Engineer: The target is Thiamine-binding protein domain-containing protein, from Methylothermaceae.

Target sequence: MQIQVEFSIVPIGGDPHLARDIARCQQILLEHGLHVELHAMGTNIEGDWDTVMTAIRACHQALHQAGRPRLYGVLKIVSAGDGEKPFEDKVNRVQQFMVAGAD

Starting nanobody, numbered sequentially: ELQLVESGGGLVQAGGSLTVSCAASGFTIDLFPNGWSRQAPGKERELVAGILADGSTKYADTVKGRFTISRDNAKNTLYLQMNSLKPEDTAMYYCARLFLDRRRGELHVLYWGQGTQVTVSG

Predicted starting complex, target first:
Amino acid sequence: MQIQVEFSIVPIGGDPHLARDIARCQQILLEHGLHVELHAMGTNIEGDWDTVMTAIRACHQALHQAGRPRLYGVLKIVSAGDGEKPFEDKVNRVQQFMVAGAD
Amino acid sequence: ELQLVESGGGLVQAGGSLTVSCAASGFTIDLFPNGWSRQAPGKERELVAGILADGSTKYADTVKGRFTISRDNAKNTLYLQMNSLKPEDTAMYYCARLFLDRRRGELHVLYWGQGTQVTVSG
Repeated sequence: MQIQVEFSIVPIGGDPHLARDIARCQQILLEHGLHVELHAMGTNIEGDWDTVMTAIRACHQALHQAGRPRLYGVLKIVSAGDGEKPFEDKVNRVQQFMVAGAD
Repeated sequence: ELQLVESGGGLVQAGGSLTVSCAASGFTIDLFPNGWSRQAPGKERELVAGILADGSTKYADTVKGRFTISRDNAKNTLYLQMNSLKPEDTAMYYCARLFLDRRRGELHVLYWGQGTQVTVSG
């Protein structure tokens, strides 16, 4: 089942500089063949349910192994019985209405 | 730190069977795509078998039906069972952690072990 996820992961305690942790997670997500779009508040992921969840678990394991004892994660999940539209299509549709409404 | 250590190579007669193994450390093997690559003398490296995190497998046409990739998650170990071996299968066999390229649907090698030699005599 294809899903869309907004994924974030934040270490609790320790060094507040997260760029290396986020970069490690980005690499792991890409290694699983997922569509991945990093943004300022998290990461948009598109892919198969089981692959996405396995990759997120791999991110948690990698950060714990790198010395992060506690992690706070948030997942927003969208699934649809007839298939979910790509993130790009959703943005393009909003932009189309913005232009049309100006007329 | 990530390590991949191959073992089980050796000399085998054509038509015979051999299993090579790979002990992984520094990551949990069933959370990542993994596979086996080989390099025969004077030839380019060839990915011969892959196993995705979900357990699905892929094989090169040259080994399909003869080779079986598997893993033992409790031992964190990857296997390649090679049956009906041919002299053409003579190569150094490398355990690998893989990258699945979404756009092309192709598996690429990220990390290699040191390899184990398989020699098939006629």

Analyst: Every gain, loss or unchanged result here, like every structure, is a computational estimate rather than a measurement.

Engineer: What happens with L31F and L98V in the binder?

Analyst: In CDR1, L31 makes a backbone hydrogen bond to target H32 and rests against R57, A58 and Q61. In CDR3, L98 grazes target E31. The mutant shows a large predicted loss, with no reliable placement on the target. Phenylalanine may be too bulky against that helix, though either mutation could be responsible.

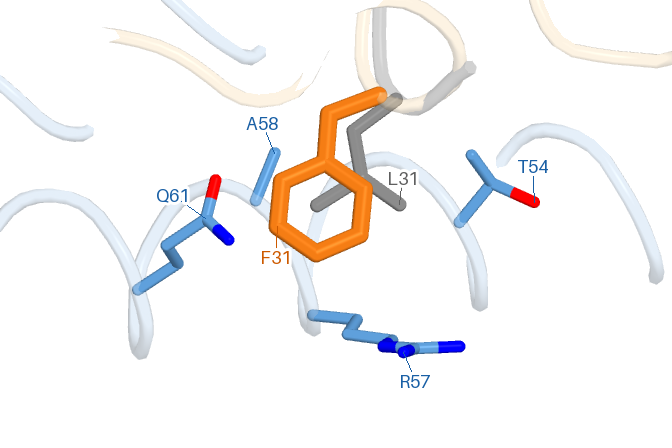
L31F is overlaid on the earlier pose, with the old side chain gray, the new one orange, and target T54, R57, A58 and Q61 blue. In every panel, a dashed line is a polar contact in that particular model; a bond that most other predictions lack is treated as absent in the text.

Engineer: How about G26S with F99Y?

Analyst: G26 in CDR1 brushes target Q65, while F99 in CDR3 lies against target L30 and E31. This pair ranks far lower, and its binding position is uncertain. Either a side chain replacing glycine or the added tyrosine hydroxyl might fit poorly.

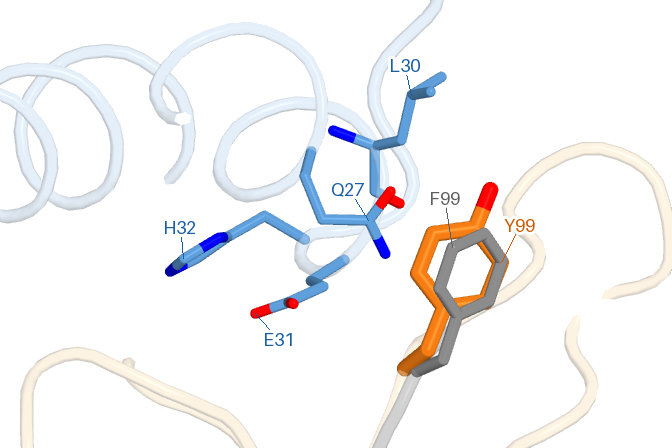
F99Y is superimposed on the earlier pose near target L30 and E31.

Engineer: And F27Y with R102I?

Analyst: F27 in CDR1 has marginal contact with target Q61 and Q65. R102 in CDR3 lies along target G33, L34 and H35, where a loop enters a strand. The modelled interface deteriorates sharply, leaving no dependable pose. Branched isoleucine may follow that stretch less easily than flexible arginine, but its effect is not isolated.

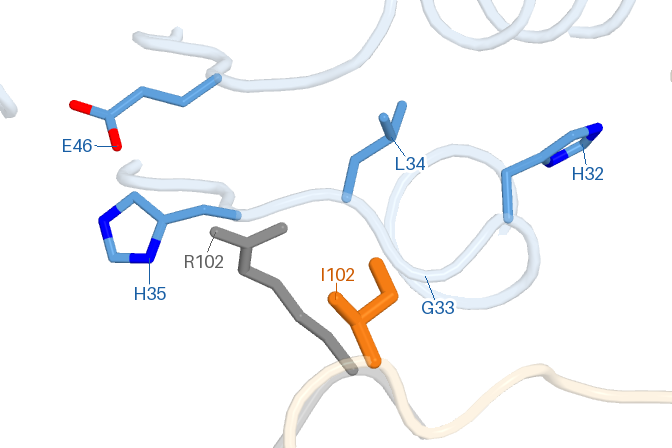
R102I is overlaid on the earlier pose beside target G33, L34 and H35.

Engineer: What do T28S and A53P do?

Analyst: T28 in CDR1 hydrogen-bonds to target Q61 through both backbone and side chain, and A53 in CDR2 just reaches target H32 and T54. The result is a predicted gain, so both mutations enter the running best. Serine retains the hydroxyl and both bonds, while proline now sits against target T54. That closer fit or a stiffer CDR2 could help, although neither mutation can be credited alone.

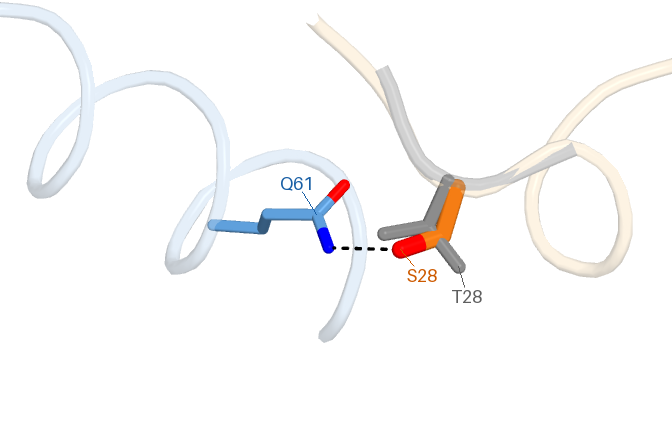
T28S is shown with target Q61.

Engineer: What does L110Y do on that background?

Analyst: L110 in CDR3 leans on target E31. The ranking is essentially unchanged, so leucine stays. Tyrosine keeps that contact and also reaches target Q27, which suggests that touching more of this helix does not necessarily help.

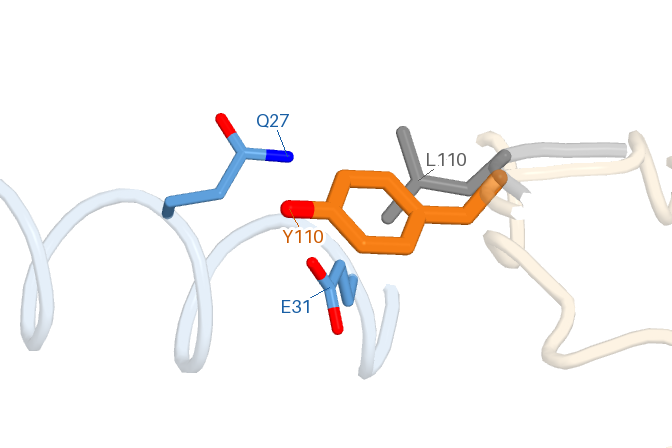
L110Y appears beside target Q27 and E31.

Engineer: How does F32R with R102Y fare?

Analyst: F32 in CDR1 nestles against target I28, H32 and A58, and R102 follows target G33 through H35. The mutant ranks far below the running best and cannot be placed with confidence. A charge on that largely nonpolar patch is plausibly costly, though R102Y may contribute.

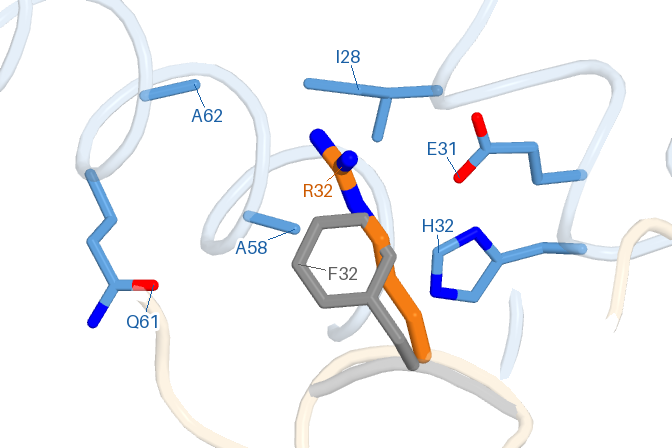
F32R is superimposed on the earlier pose near target I28, H32 and A58.

Engineer: What about L31Y together with L110Y?

Analyst: L31 sits against target R57, A58 and Q61 and bonds to H32, while L110 meets target E31. The predicted loss is large, and no clear pose emerges. Since L110Y alone is neutral, suspicion falls on L31Y. Both mutants with an aromatic ring at binder position 31 fare badly, suggesting limited room there.

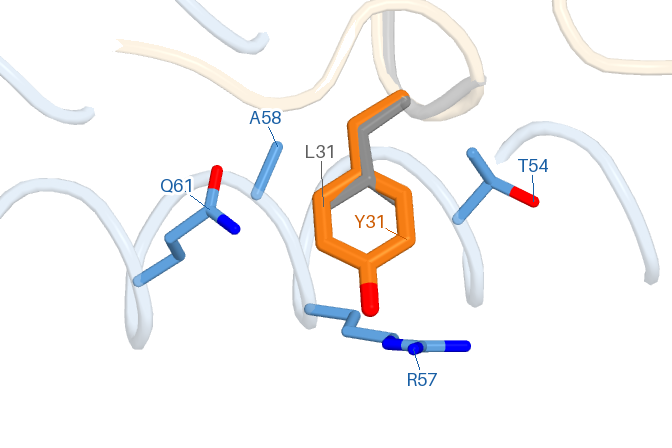
L31Y is overlaid on the earlier pose beside target R57, A58 and Q61.

Engineer: And R97L with R102H?

Analyst: R97 in CDR3 forms a salt bridge with target E31, and R102 covers target G33 through H35. The modelled interface deteriorates severely, with no trustworthy arrangement. Leucine cannot pair with the glutamate's charge, a likely cost, although the histidine's share is unknown.

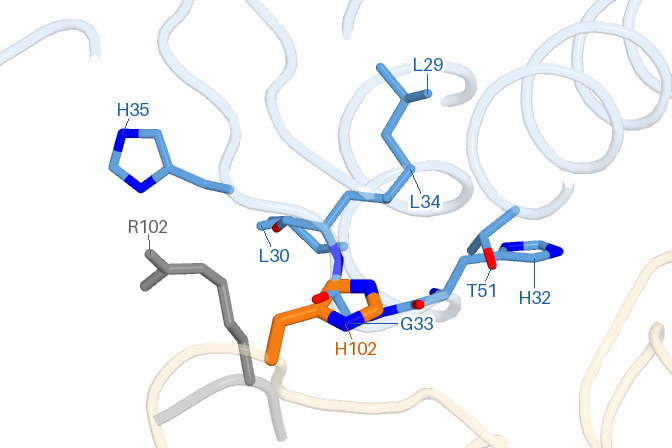
R102H is set on the earlier pose near target G33, L34 and H35.

Engineer: What comes of V109P alone?

Analyst: V109 in CDR3 has no consistent contact with the target. The mutant ranks higher and becomes the running best. Proline makes no lasting contact either, so contacts do not explain the gain. Its ring restricts the backbone and might hold CDR3 in a suitable shape.

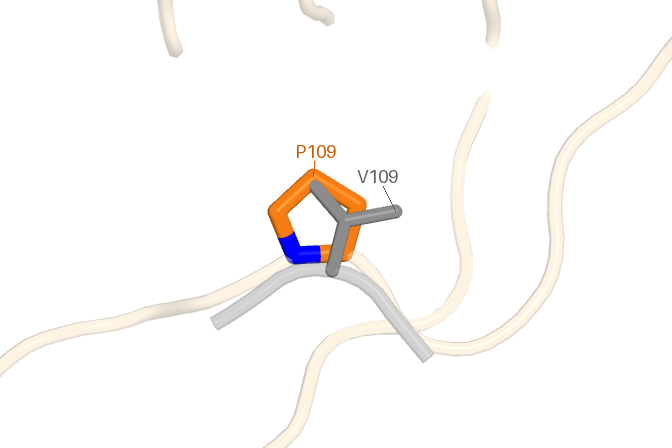
V109P is shown with no target residue close enough to draw.

Engineer: How about S28L?

Analyst: S28 holds target Q61 through backbone and side-chain hydrogen bonds. Replacing it brings a large predicted loss and an unresolved pose. Leucine is bigger and lacks the hydroxyl shared by serine and threonine, so it probably suits the glutamine's polar amide poorly.

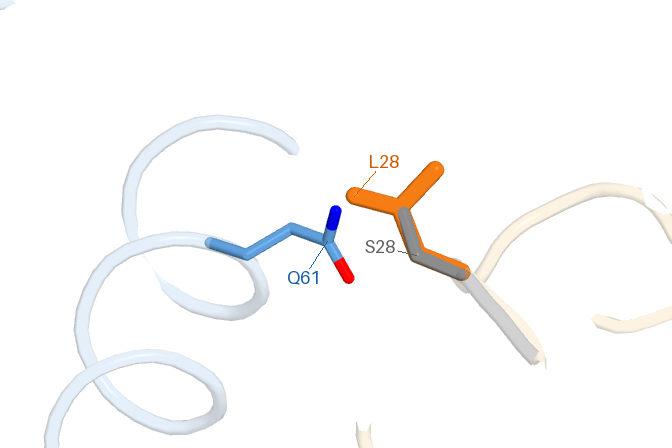
S28L is overlaid on the earlier pose next to target Q61.

Engineer: What does G26Q do?

Analyst: G26 only skims target Q65. The mutant ranks far lower, without a reliable placement. So light a contact hardly explains that. As the mutant containing G26S also falls, CDR1 may need glycine's small size or backbone freedom.

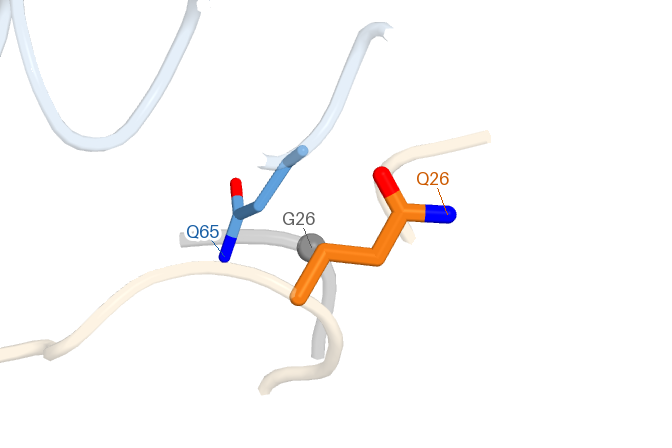
G26Q is superimposed on the earlier pose near target Q65.

Engineer: And F99M combined with R102N?

Analyst: F99 rests on target L30 and E31, and R102 on target G33 through H35. The pair ranks about level with the running best and is not kept. Methionine retains the target E31 contact, while asparagine touches target G33 and hydrogen-bonds to its backbone. That bond may offset the reduced packing.

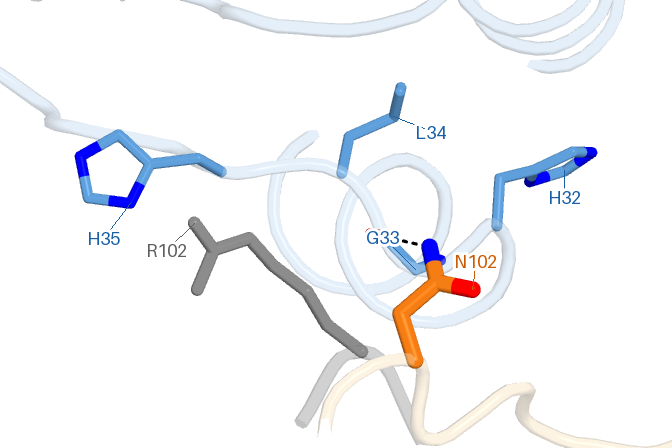
R102N appears with target H32, G33, L34 and H35.

Engineer: What about F99L by itself?

Analyst: This removes the ring lying against target L30 and E31. The modelled interface holds about steady, and the running best stays. Leucine touches only target E31, which binder F32 now contacts too. Binder R102 leaves target L34 and H35 and gains a hydrogen bond to the G33 backbone. Position 99 apparently does not require an aromatic ring.

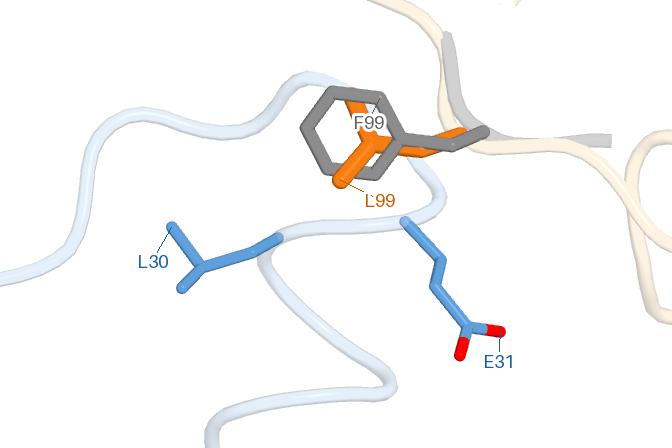
F99L is shown beside target L30 and E31.

Engineer: How do F32M and R97I fare together?

Analyst: F32 covers target I28, H32 and A58, and R97 pairs with target E31. A large predicted loss follows, with no convincing pose. Both mutants lacking R97 fall steeply, consistent with an important salt bridge, but each carries a second mutation that could be responsible.

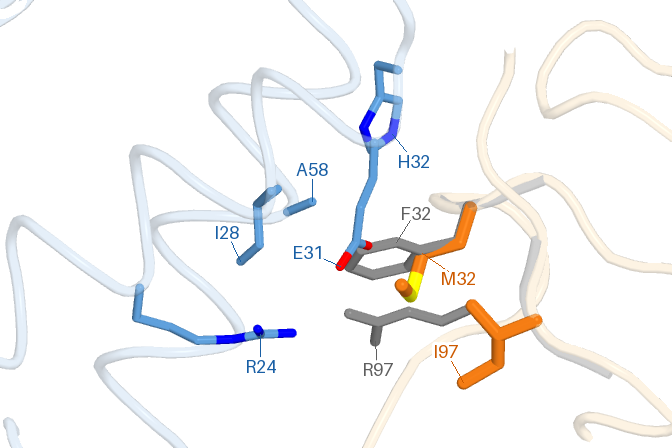
F32M and R97I are overlaid on the earlier pose near target I28, E31, H32 and A58.

Engineer: And F32M with F99K?

Analyst: F32 meets target I28, H32 and A58, while F99 meets target L30 and E31. This mutant ranks far lower, and its contacts cannot be assigned confidently. Methionine may be a poor substitute for the flat ring at 32, or charged lysine may suit the packing at 99 badly.

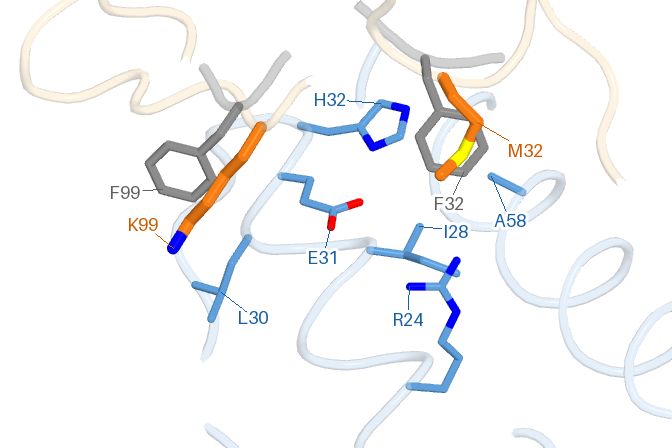
F32M and F99K appear with target I28, L30, E31, H32 and A58.

Engineer: What happens with S28W?

Analyst: S28 supplies the hydrogen bonds to target Q61. With tryptophan, the modelled interface deteriorates greatly and no pose is dependable. As with leucine, added bulk and the missing hydroxyl are the likely causes.

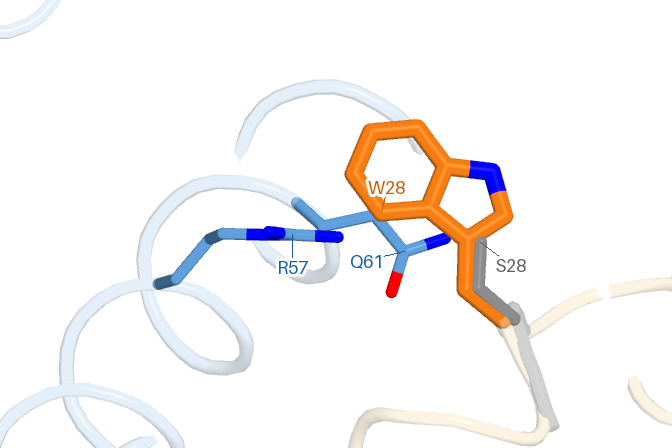
S28W is shown near target R57 and Q61.

Engineer: How about F32Y?

Analyst: F32 lies on target I28, H32 and A58. There is no appreciable predicted change, so phenylalanine stays. Tyrosine keeps the same partners. Set against the mutants carrying arginine or methionine here, this suggests the patch prefers an aromatic ring.

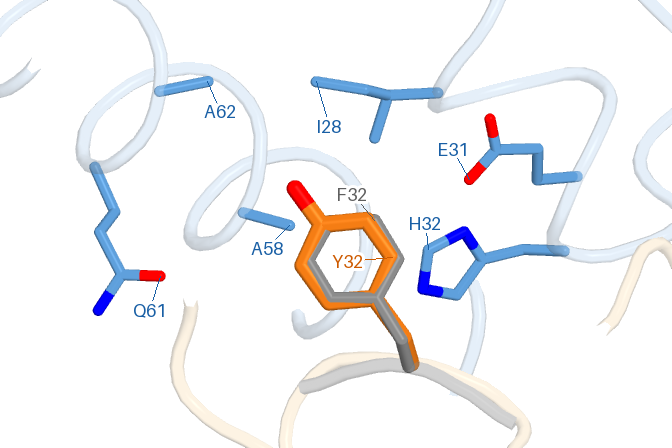
F32Y appears beside target I28, H32 and A58.

Engineer: What do F99M and R104S do?

Analyst: F99 contacts target L30 and E31, whereas R104 in CDR3 has no persistent target partner. The modelled interface improves, and both mutations join the running best. Methionine touches just target E31 and serine makes no stable contact, so the contacts offer no explanation. Removing arginine might favorably alter the loop's charge or shape, but neither mutation appears alone.

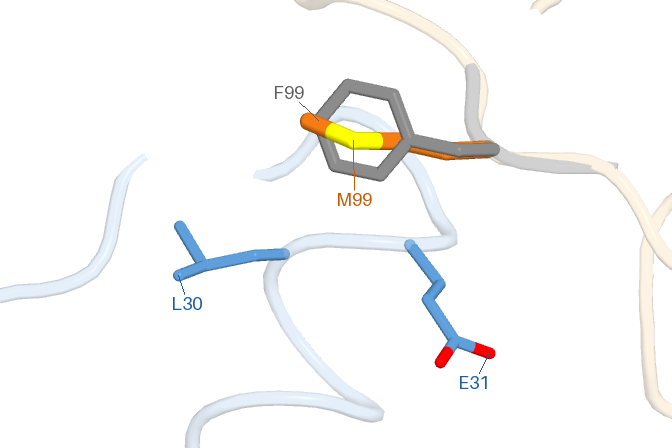
F99M is shown with target L30 and E31.

Engineer: Which design ranks highest overall?

Analyst: The one carrying T28S, A53P, F99M, R104S and V109P. It ranks far higher than the start, and its interface is predicted with confidence.

Its sequence is: ELQLVESGGGLVQAGGSLTVSCAASGFSIDLFPNGWSRQAPGKERELVAGILPDGSTKYADTVKGRFTISRDNAKNTLYLQMNSLKPEDTAMYYCARLMLDRRSGELHPLYWGQGTQVTVSG

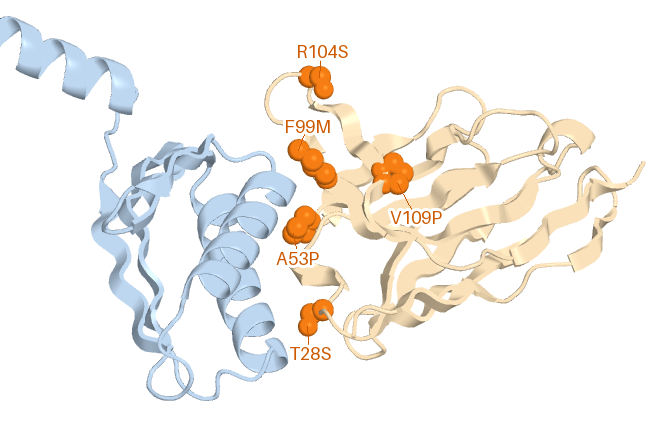
The whole final complex shows the target in pale blue and the binder in pale orange, with side chains that differ from the start as orange spheres.

Engineer: What does this target want from a binder?

Analyst: Against the target's helices, the predictions favor a small hydroxyl residue at binder position 28 for target Q61, leucine at 31 for target R57, A58 and Q61, and phenylalanine or tyrosine at 32 for target I28, H32 and A58.

In CDR3, they favor keeping R97 opposite target E31 and placing proline at 109. Binder L100, never varied, makes backbone-to-backbone hydrogen bonds with target E31 and G33. Binder position 99 accepts nonpolar phenylalanine, leucine or methionine, 102 accepts arginine or, alongside M99, asparagine, and 110 accepts leucine or tyrosine. Binder P53 and S104 are supported only as members of pairs.

The predictions argue against bulk at binder position 28 and against replacing G26. With less certainty, because those mutations come paired, they also disfavor aromatic rings at 31, losing the ring at 32 and removing the positive charge at 97.